Researcher: The target is a glycoside hydrolase family 19 catalytic domain-containing protein, with this sequence: MSPDTLASALQIPLARASLWADPLSAAMALCAIDSPARQAAFLAQCGHECMRFQFLRELWGPTAEQKLYEPFTPKSKALGNTTVGDGFRYRGGGLIQITGRYNYRTMGQKIGVDLEGEPDLISHPDTASLASAQFWADRNFNAYADAGAFLTLSRAINIGNPNSDLTPNGMDDREQLWTSCKAALGVTG

The starting design is a 67-residue minibinder: QIKVEEILKLVGKYEVTTTPLPDGELYKFVNKDDPSDIVYIYNYRDPDTGEYYMKKITEEEAKRLLR

Predicted structure:
């Protein structure tokens, strides 16, 4: 996939697309995101989640909700955050906002990058692209992309439940990016 | 201190470049319609005090962070 194609798909400047086209292409190939329909859905969701590669780490207040990332709350336990400071250190990262010490460690093990020890690596284009593609592969999101089930996919990503009847946050933006990505990648039907 | 919600309001009007740093991130906001309108925001944890900041900084401060 060329930088020009990515720039058109996600409606971003060519200079920004040039940083991400090769990392995304390599990650998609490695994770079987290899049809125009799969790639269009993947790129639309990633582009939405990170505001088209402009924010690769969760902005930190902390807000009242972000304070719950710190030990010892039910949320911090679910995240595997055990040490004061882990909330910030393992805040959302990458294209799809991997959050928590446990998720940084396990994703790092899957992709061969020490994300627990060096969580800032999640912001590097190669690592961010591969982590998001691995996240997608782990959840078999190709099946939703193949079926054109973009709302179901959006519910899985935003709400954590593909069977939810709630409307995902930013659904209008996800859909217009999906339309743009499908057009740029030549998806018919 | 700038709140997260205030940063997100800038995204529609500004092009954002993010630089990861050891203690946080540096954000460079350039107005899409006026390239001379540039805002630098640093979101970080002070390693000495453990306090968190989201603050507007000067271009000179941003340059020192990028060295």
């Amino acid at each position: 996939m060329s930088p020009d194609t990515l720039a058109s798909a996600l409606q971003i400047p060519l200079a920004r697309a040039s940083l991400w086209a090769d990392p995304l292409s390599a990650a998609m190939a490695l994770c079987a995101i290899d049809s125009p329909a799969r790639q269009a859905a993947f790129l639309a969701q990633c582009g939405h989640e990170c505001m088209r590669f402009q924010f690769l780490r969760e902005l930190w207040g902390p807000t009242a909700e972000q304070k719950l990332y710190e030990p010892f709350t039910p949320k911090s336990k679910a995240l595997g955050n055990t040490t004061v400071g882990d909330g910030f250190r393992y805040r959302g990262g990458g294209l799809i906002q991997i959050t928590g010490r446990y998720n940084y460690r396990t994703m790092g093990q899957k992709i061969g990058v020490d994300l627990e020890g060096e969580p800032d690596l999640i912001s590097h284009p190669d690592t961010a692209s591969l982590a998001s593609a691995q996240f997608w592969a782990d959840r078999n999101f190709n099946a939703y992309a193949d079926a054109g089930a973009f709302l179901t996919l959006s519910r899985a990503i935003n709400i954590g439940n593909p069977n939810s009847d709630l409307t995902p946050n930013g659904m209008d933006d996800r859909e217009q990016l999906w339309t743009s990505c499908k057009a740029a990648l030549g998806v018919t039907g | 201190q700038i709140k997260v919600e205030e940063i997100l309001k800038l995204v529609g009007k500004y092009e954002v470049t993010t630089t990861p740093l050891p203690d946080g991130e540096l954000y460079k906001f350039v107005n899409k319609d006026d390239p001379s309108d540039i805002v630098y925001i640093y979101n970080y944890r002070d390693p000495d005090t453990g306090e968190y900041y989201m603050k507007k900084i000067t271009e000179e401060e941003a340059k020192r962070l990028l060295r």

Where do they meet?

Modeller: Mainly along a target loop presenting Met51, Gln54, Phe55, Arg57, Leu59 and Trp60. The binder's first helix lies against its hydrophobic side chains, and the binder's strands extend the interface to target Arg16, Phe88, Arg91 and Ser123. All structures and outcomes here are computed, not measured.

Researcher: What does V4I do in the first trial?

Modeller: It is expected to help. In the binder's helix, Val4 rests against target Leu59, while Ile4 also reaches Trp60. The extra carbon probably buries more hydrophobic surface. Elsewhere, binder Glu25 loses both its salt bridge to target Arg91 and its unfavorable closeness to Asp120. This design becomes the parent.

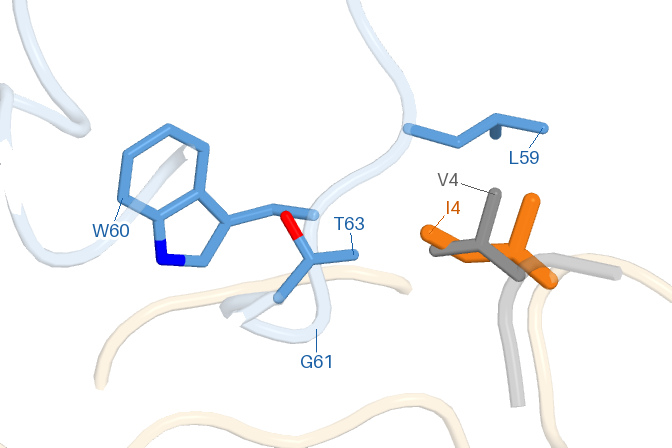
V4I near Leu59 and Trp60, with the old side chain gray, the new one orange and target residues blue. Throughout, dashed lines are the polar contacts of just the one model drawn; only those that persist from model to model count as bonds in the text.

Researcher: How does E25Y fare?

Modeller: Computed binding drops sharply. Glu25, on the binder's second strand, lies against target Arg57, but with tyrosine the binder cannot be placed reliably. A bulky ring may suit this charged patch poorly, though there are no contacts to confirm it. The parent stays.

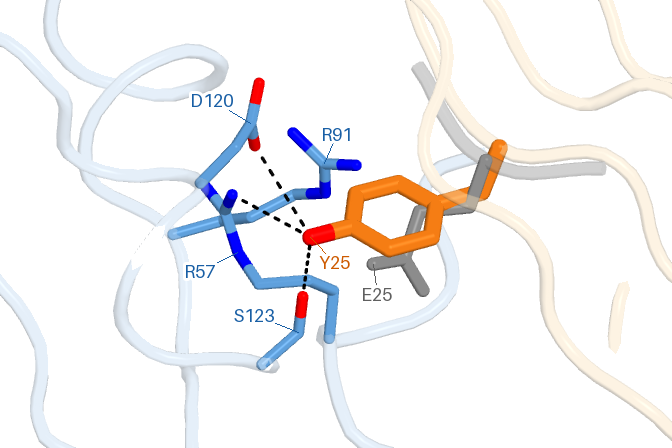
E25Y with target Arg57, Arg91, Asp120 and Ser123.

Researcher: And G24K?

Modeller: It is a large predicted loss, so glycine remains. This binder loop position only grazes the target, at Phe88 and Arg91 before and at Phe88 and Asp120 after. Although the Glu25 salt bridge returns, binder Ile4 and Asn43 stop packing against target Trp60, and binder Arg45 leaves Phe88. The loop may need glycine's flexibility to seat the surrounding interface.

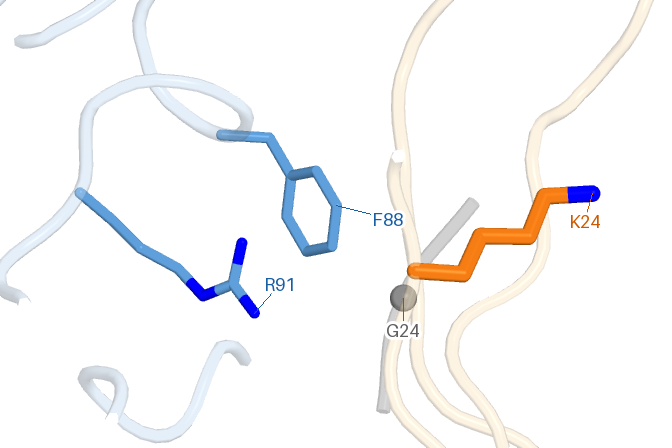
G24K with target Phe88 and Arg91.

Researcher: What happens with I4L?

Modeller: The modelled interface deteriorates badly, and Ile4 is kept. Leu4 retains target Leu59 but misses Trp60. Binder Ile7 and Leu8 also lose Leu59, and Leu8 loses Met51. Leucine branches farther from the backbone than isoleucine or valine, which may shift how the whole helix sits.

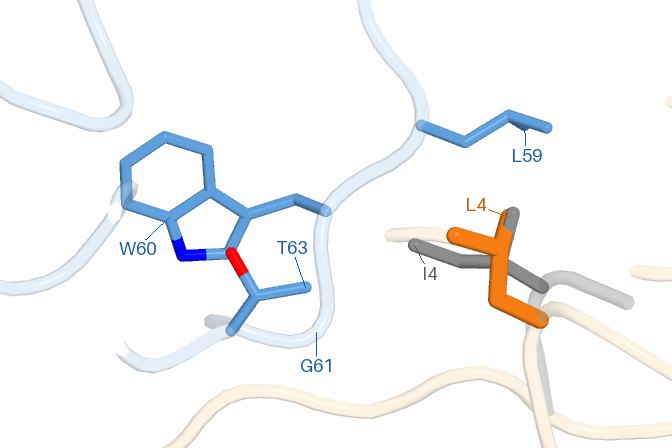
I4L with target Leu59, Trp60, Gly61 and Thr63.

Researcher: What about L8D?

Modeller: It is predicted to be neutral. Leu8, in the binder's helix, covers target Met51 and Leu59, whereas Asp8 finds no lasting partner. That packing may be dispensable, or the returning salt bridge between binder Glu25 and target Arg91 may compensate. The parent keeps leucine.

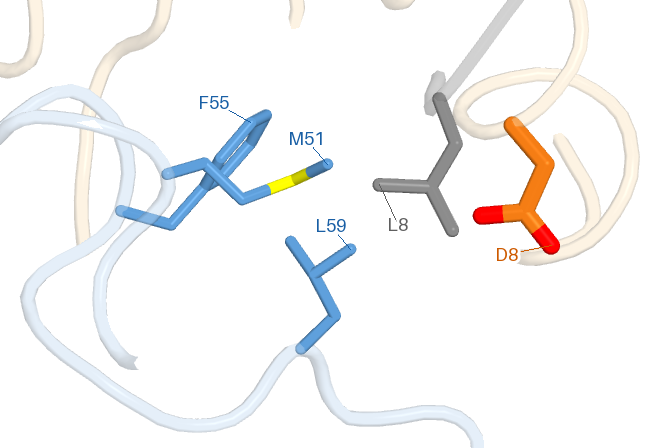
L8D with target Met51, Phe55 and Leu59.

Researcher: What comes of P20T?

Modeller: Computed binding goes up. Pro20, on the binder's first strand, simply leans on target Ser123. Thr20 hydrogen-bonds to that serine and packs against Asp120. A small polar residue plausibly suits these polar neighbors better than proline, which cannot donate a hydrogen bond. The mutation joins V4I in the parent.

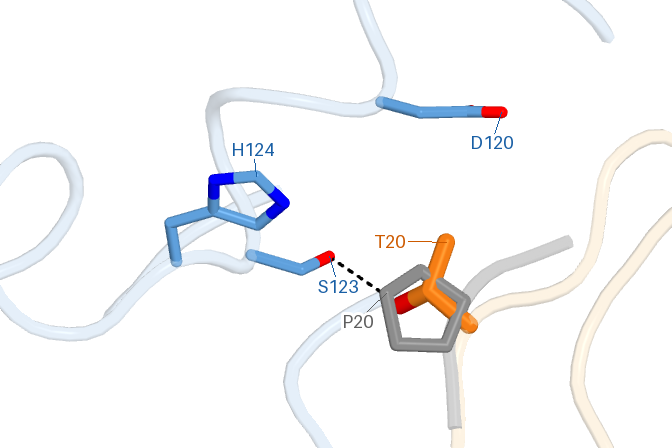
P20T with target Asp120, Ser123 and His124.

Researcher: How does the pair E15Y/Y27Q do?

Modeller: It is predicted to be strongly deleterious and is dropped. On the binder's strands, Glu15 touches target Pro13 and forms a salt bridge with Arg16, while Tyr27 covers Phe55 and Leu59. The variant has no dependable bound structure. Losing either the charge pair or the aromatic packing could matter, and this trial cannot separate them.

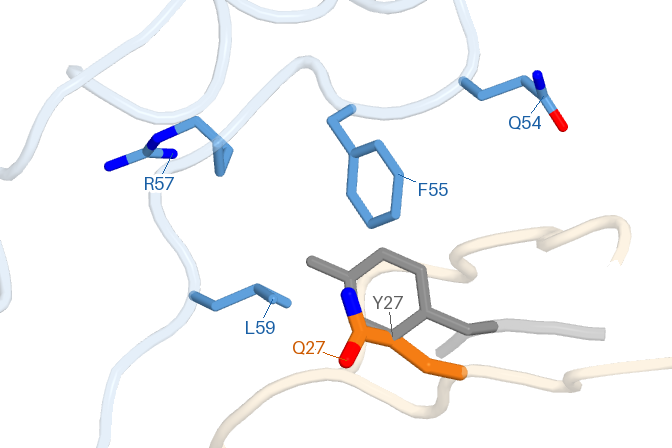
Y27Q, one of the paired mutations, with target Gln54, Phe55, Arg57 and Leu59.

Researcher: What does E25N do?

Modeller: Computed binding is essentially unchanged. Binder Asn25 still lies against target Arg57, and a hydrogen bond to Arg91 replaces the salt bridge that Glu25 makes in this parent. A negative charge therefore seems unnecessary when a compact polar group can reach the arginine. The parent retains Glu25.

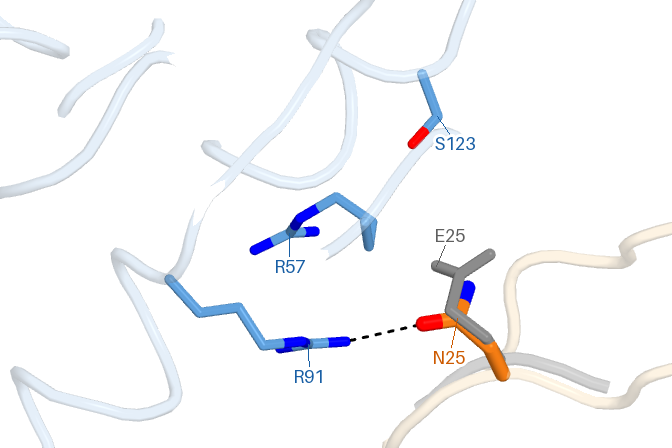
E25N with target Arg57, Arg91 and Ser123.

Researcher: And T18V?

Modeller: That is expected to hurt, so threonine stays. Thr18, on the binder's first strand, hydrogen-bonds to the backbone of target Gln54, which Val18 merely brushes. Valine has nearly the same shape but no hydroxyl, pointing to the lost hydrogen bond as the cause.

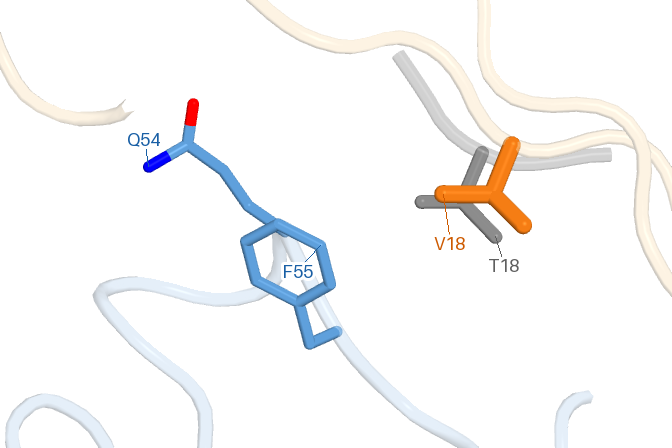
T18V with target Gln54 and Phe55.

Researcher: Does V11A change anything?

Modeller: The modelled interface is about as good as before. Val11, in the binder's helix, contacts target Met51 and Phe55, and Ala11 keeps only Phe55. As with L8D, giving up Met51 carries no clear predicted cost, suggesting that it is peripheral. The parent is unchanged.

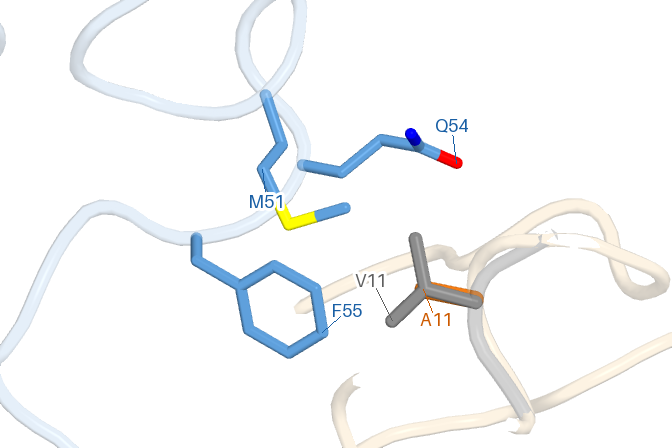
V11A with target Met51, Gln54 and Phe55.

Researcher: What is the outcome of I4F?

Modeller: It is a predicted loss, and isoleucine stays. Binder Phe4 keeps target Leu59 and Trp60 and extends to Gly61 and Thr63, so the contacts alone do not explain the result. The ring may fit this loop less comfortably despite touching more of it.

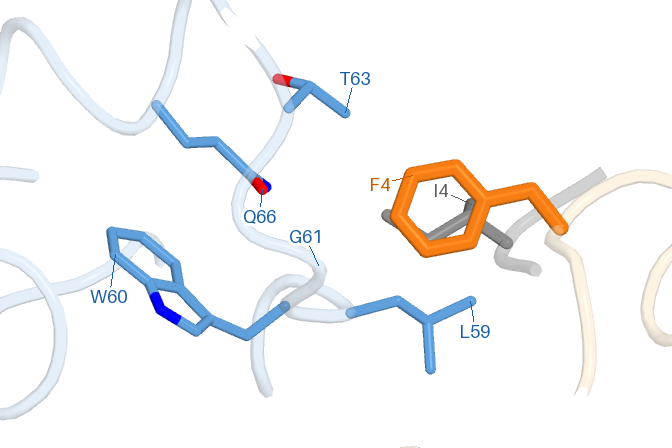
I4F with target Leu59, Trp60, Gly61, Thr63 and Gln66.

Researcher: How about L21R/M54F?

Modeller: Computed binding falls steeply, and neither mutation is adopted. In the parent, the binder's loop residue Leu21 skims target Asp120, and Met54, on its fourth strand, rests on Leu59. The variant yields no trustworthy arrangement of the complex. The new charge or the rigid ring could be responsible, or both.

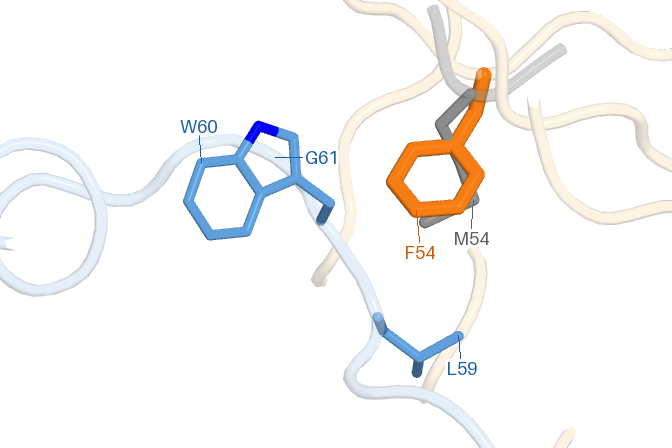
M54F, one of the paired mutations, with target Leu59, Trp60 and Gly61.

Researcher: What does M54V give?

Modeller: The modelled interface deteriorates. Binder Val54 loses methionine's contact with target Leu59 and makes only glancing contact with Trp60. Valine is probably too short to cover the gap that methionine's long, flexible side chain spans. The parent keeps Met54.

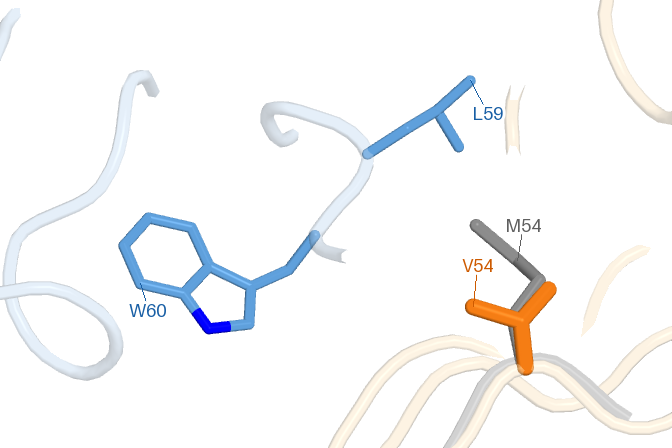
M54V with target Leu59 and Trp60.

Researcher: And I4R/E25Q?

Modeller: The pair is expected to hurt considerably and is set aside. Binder Arg4 keeps target Leu59 but loses Trp60, which binder Met54 now contacts. Gln25 stays against target Arg57 without the salt bridge to Arg91. Since E25N tolerates losing the charge, arginine on a hydrophobic patch is a plausible cause, but Gln25 also lacks asparagine's hydrogen bond, so the blame is uncertain.

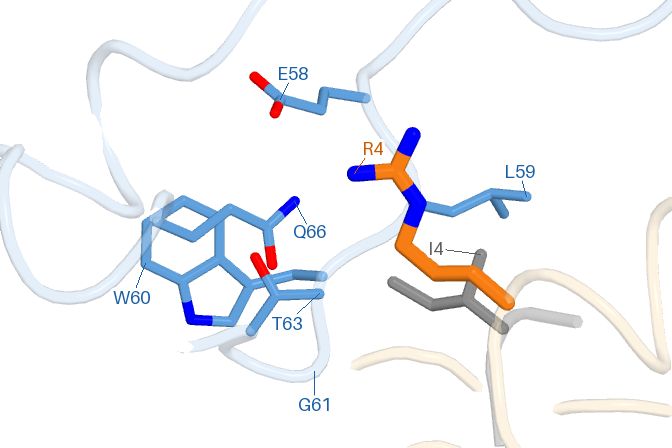
I4R, one of the paired mutations, near target Leu59, Trp60 and Thr63.

Researcher: What happens with T18E/E25N?

Modeller: It is a predicted gain. Binder Glu18 gives up threonine's bond to target Gln54, packs against Phe55 and Leu56, and hydrogen-bonds to the backbone of Leu56 and Arg57. A carboxylate is well suited to accepting bonds from backbone NH groups. Binder Asn25 again touches target Arg57 and hydrogen-bonds to Arg91. E25N alone is neutral in the same parent, so T18E probably drives the gain, although it may depend on Asn25. Both enter the parent.

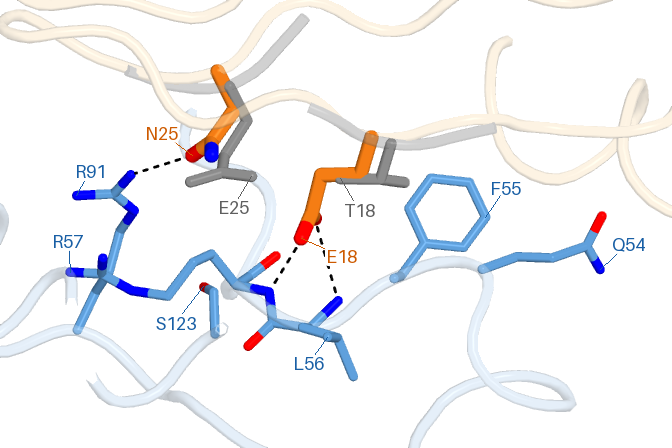
T18E/E25N with target Gln54, Phe55, Leu56, Arg57, Arg91 and Ser123.

Researcher: How does E18D/Y27H fare?

Modeller: It is predicted to be highly deleterious, so the parent stands. The binder docks differently. Its Asp18 has left the target's Phe55 loop and lightly touches Leu30, Cys31, Gln134 and Ala137. Its His27 trades Tyr27's contacts with target Phe55 and Leu59 for packing and a backbone hydrogen bond at Leu30. Shortening the acid and shrinking the ring could each weaken the original site's hold.

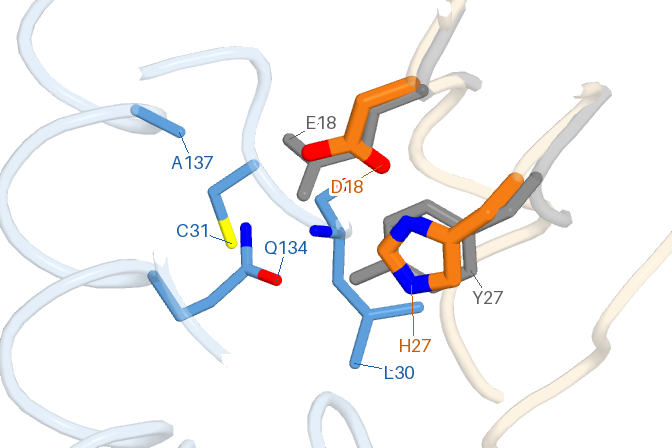
E18D/Y27H with target Leu30, Cys31, Gln134 and Ala137, the old binder overlaid on the new placement.

Researcher: Which design is best overall?

Modeller: The one carrying V4I/T18E/P20T/E25N, a large predicted gain over the start with a confidently modelled interface. Its sequence is: QIKIEEILKLVGKYEVTETTLPDGNLYKFVNKDDPSDIVYIYNYRDPDTGEYYMKKITEEEAKRLLR

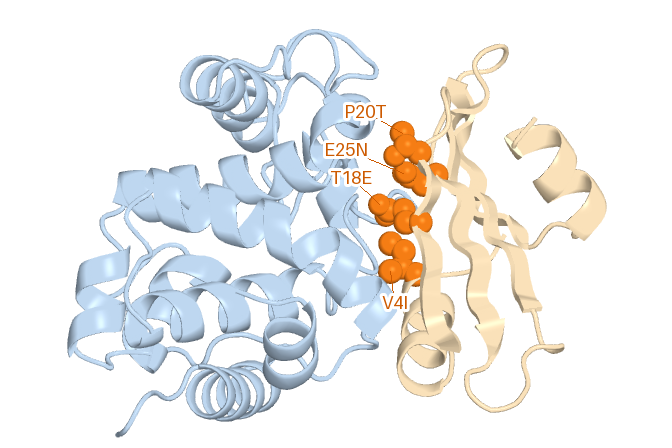
The final complex, with the target pale blue, the binder pale orange and side chains that differ from the start as orange spheres.

Researcher: So what does this target want from a binder?

Modeller: The predictions favor hydrophobic cover for target Phe55, Leu59 and Trp60. Isoleucine does best among the residues tried at binder position 4, and methionine at 54. Binder Ile7, Val16, Tyr27, Phe29 and Tyr52 complete that cover, though none is tested alone. Positions 8 and 11, near target Met51, appear more forgiving.

Around this patch, they favor well-placed polar groups on the binder: glutamate at 18 for the target loop's backbone, asparagine or glutamate at 25 for Arg91, and threonine at 20 beside Asp120, although its hydrogen bond to Ser123 is absent from the final model.

They disfavor leucine or phenylalanine at binder position 4, valine at 18 or 54, lysine in place of Gly24, and tyrosine at 25. Replacing Tyr27 or Glu15, or putting arginine at 4 or 21, also looks risky, though that evidence comes only from paired mutations.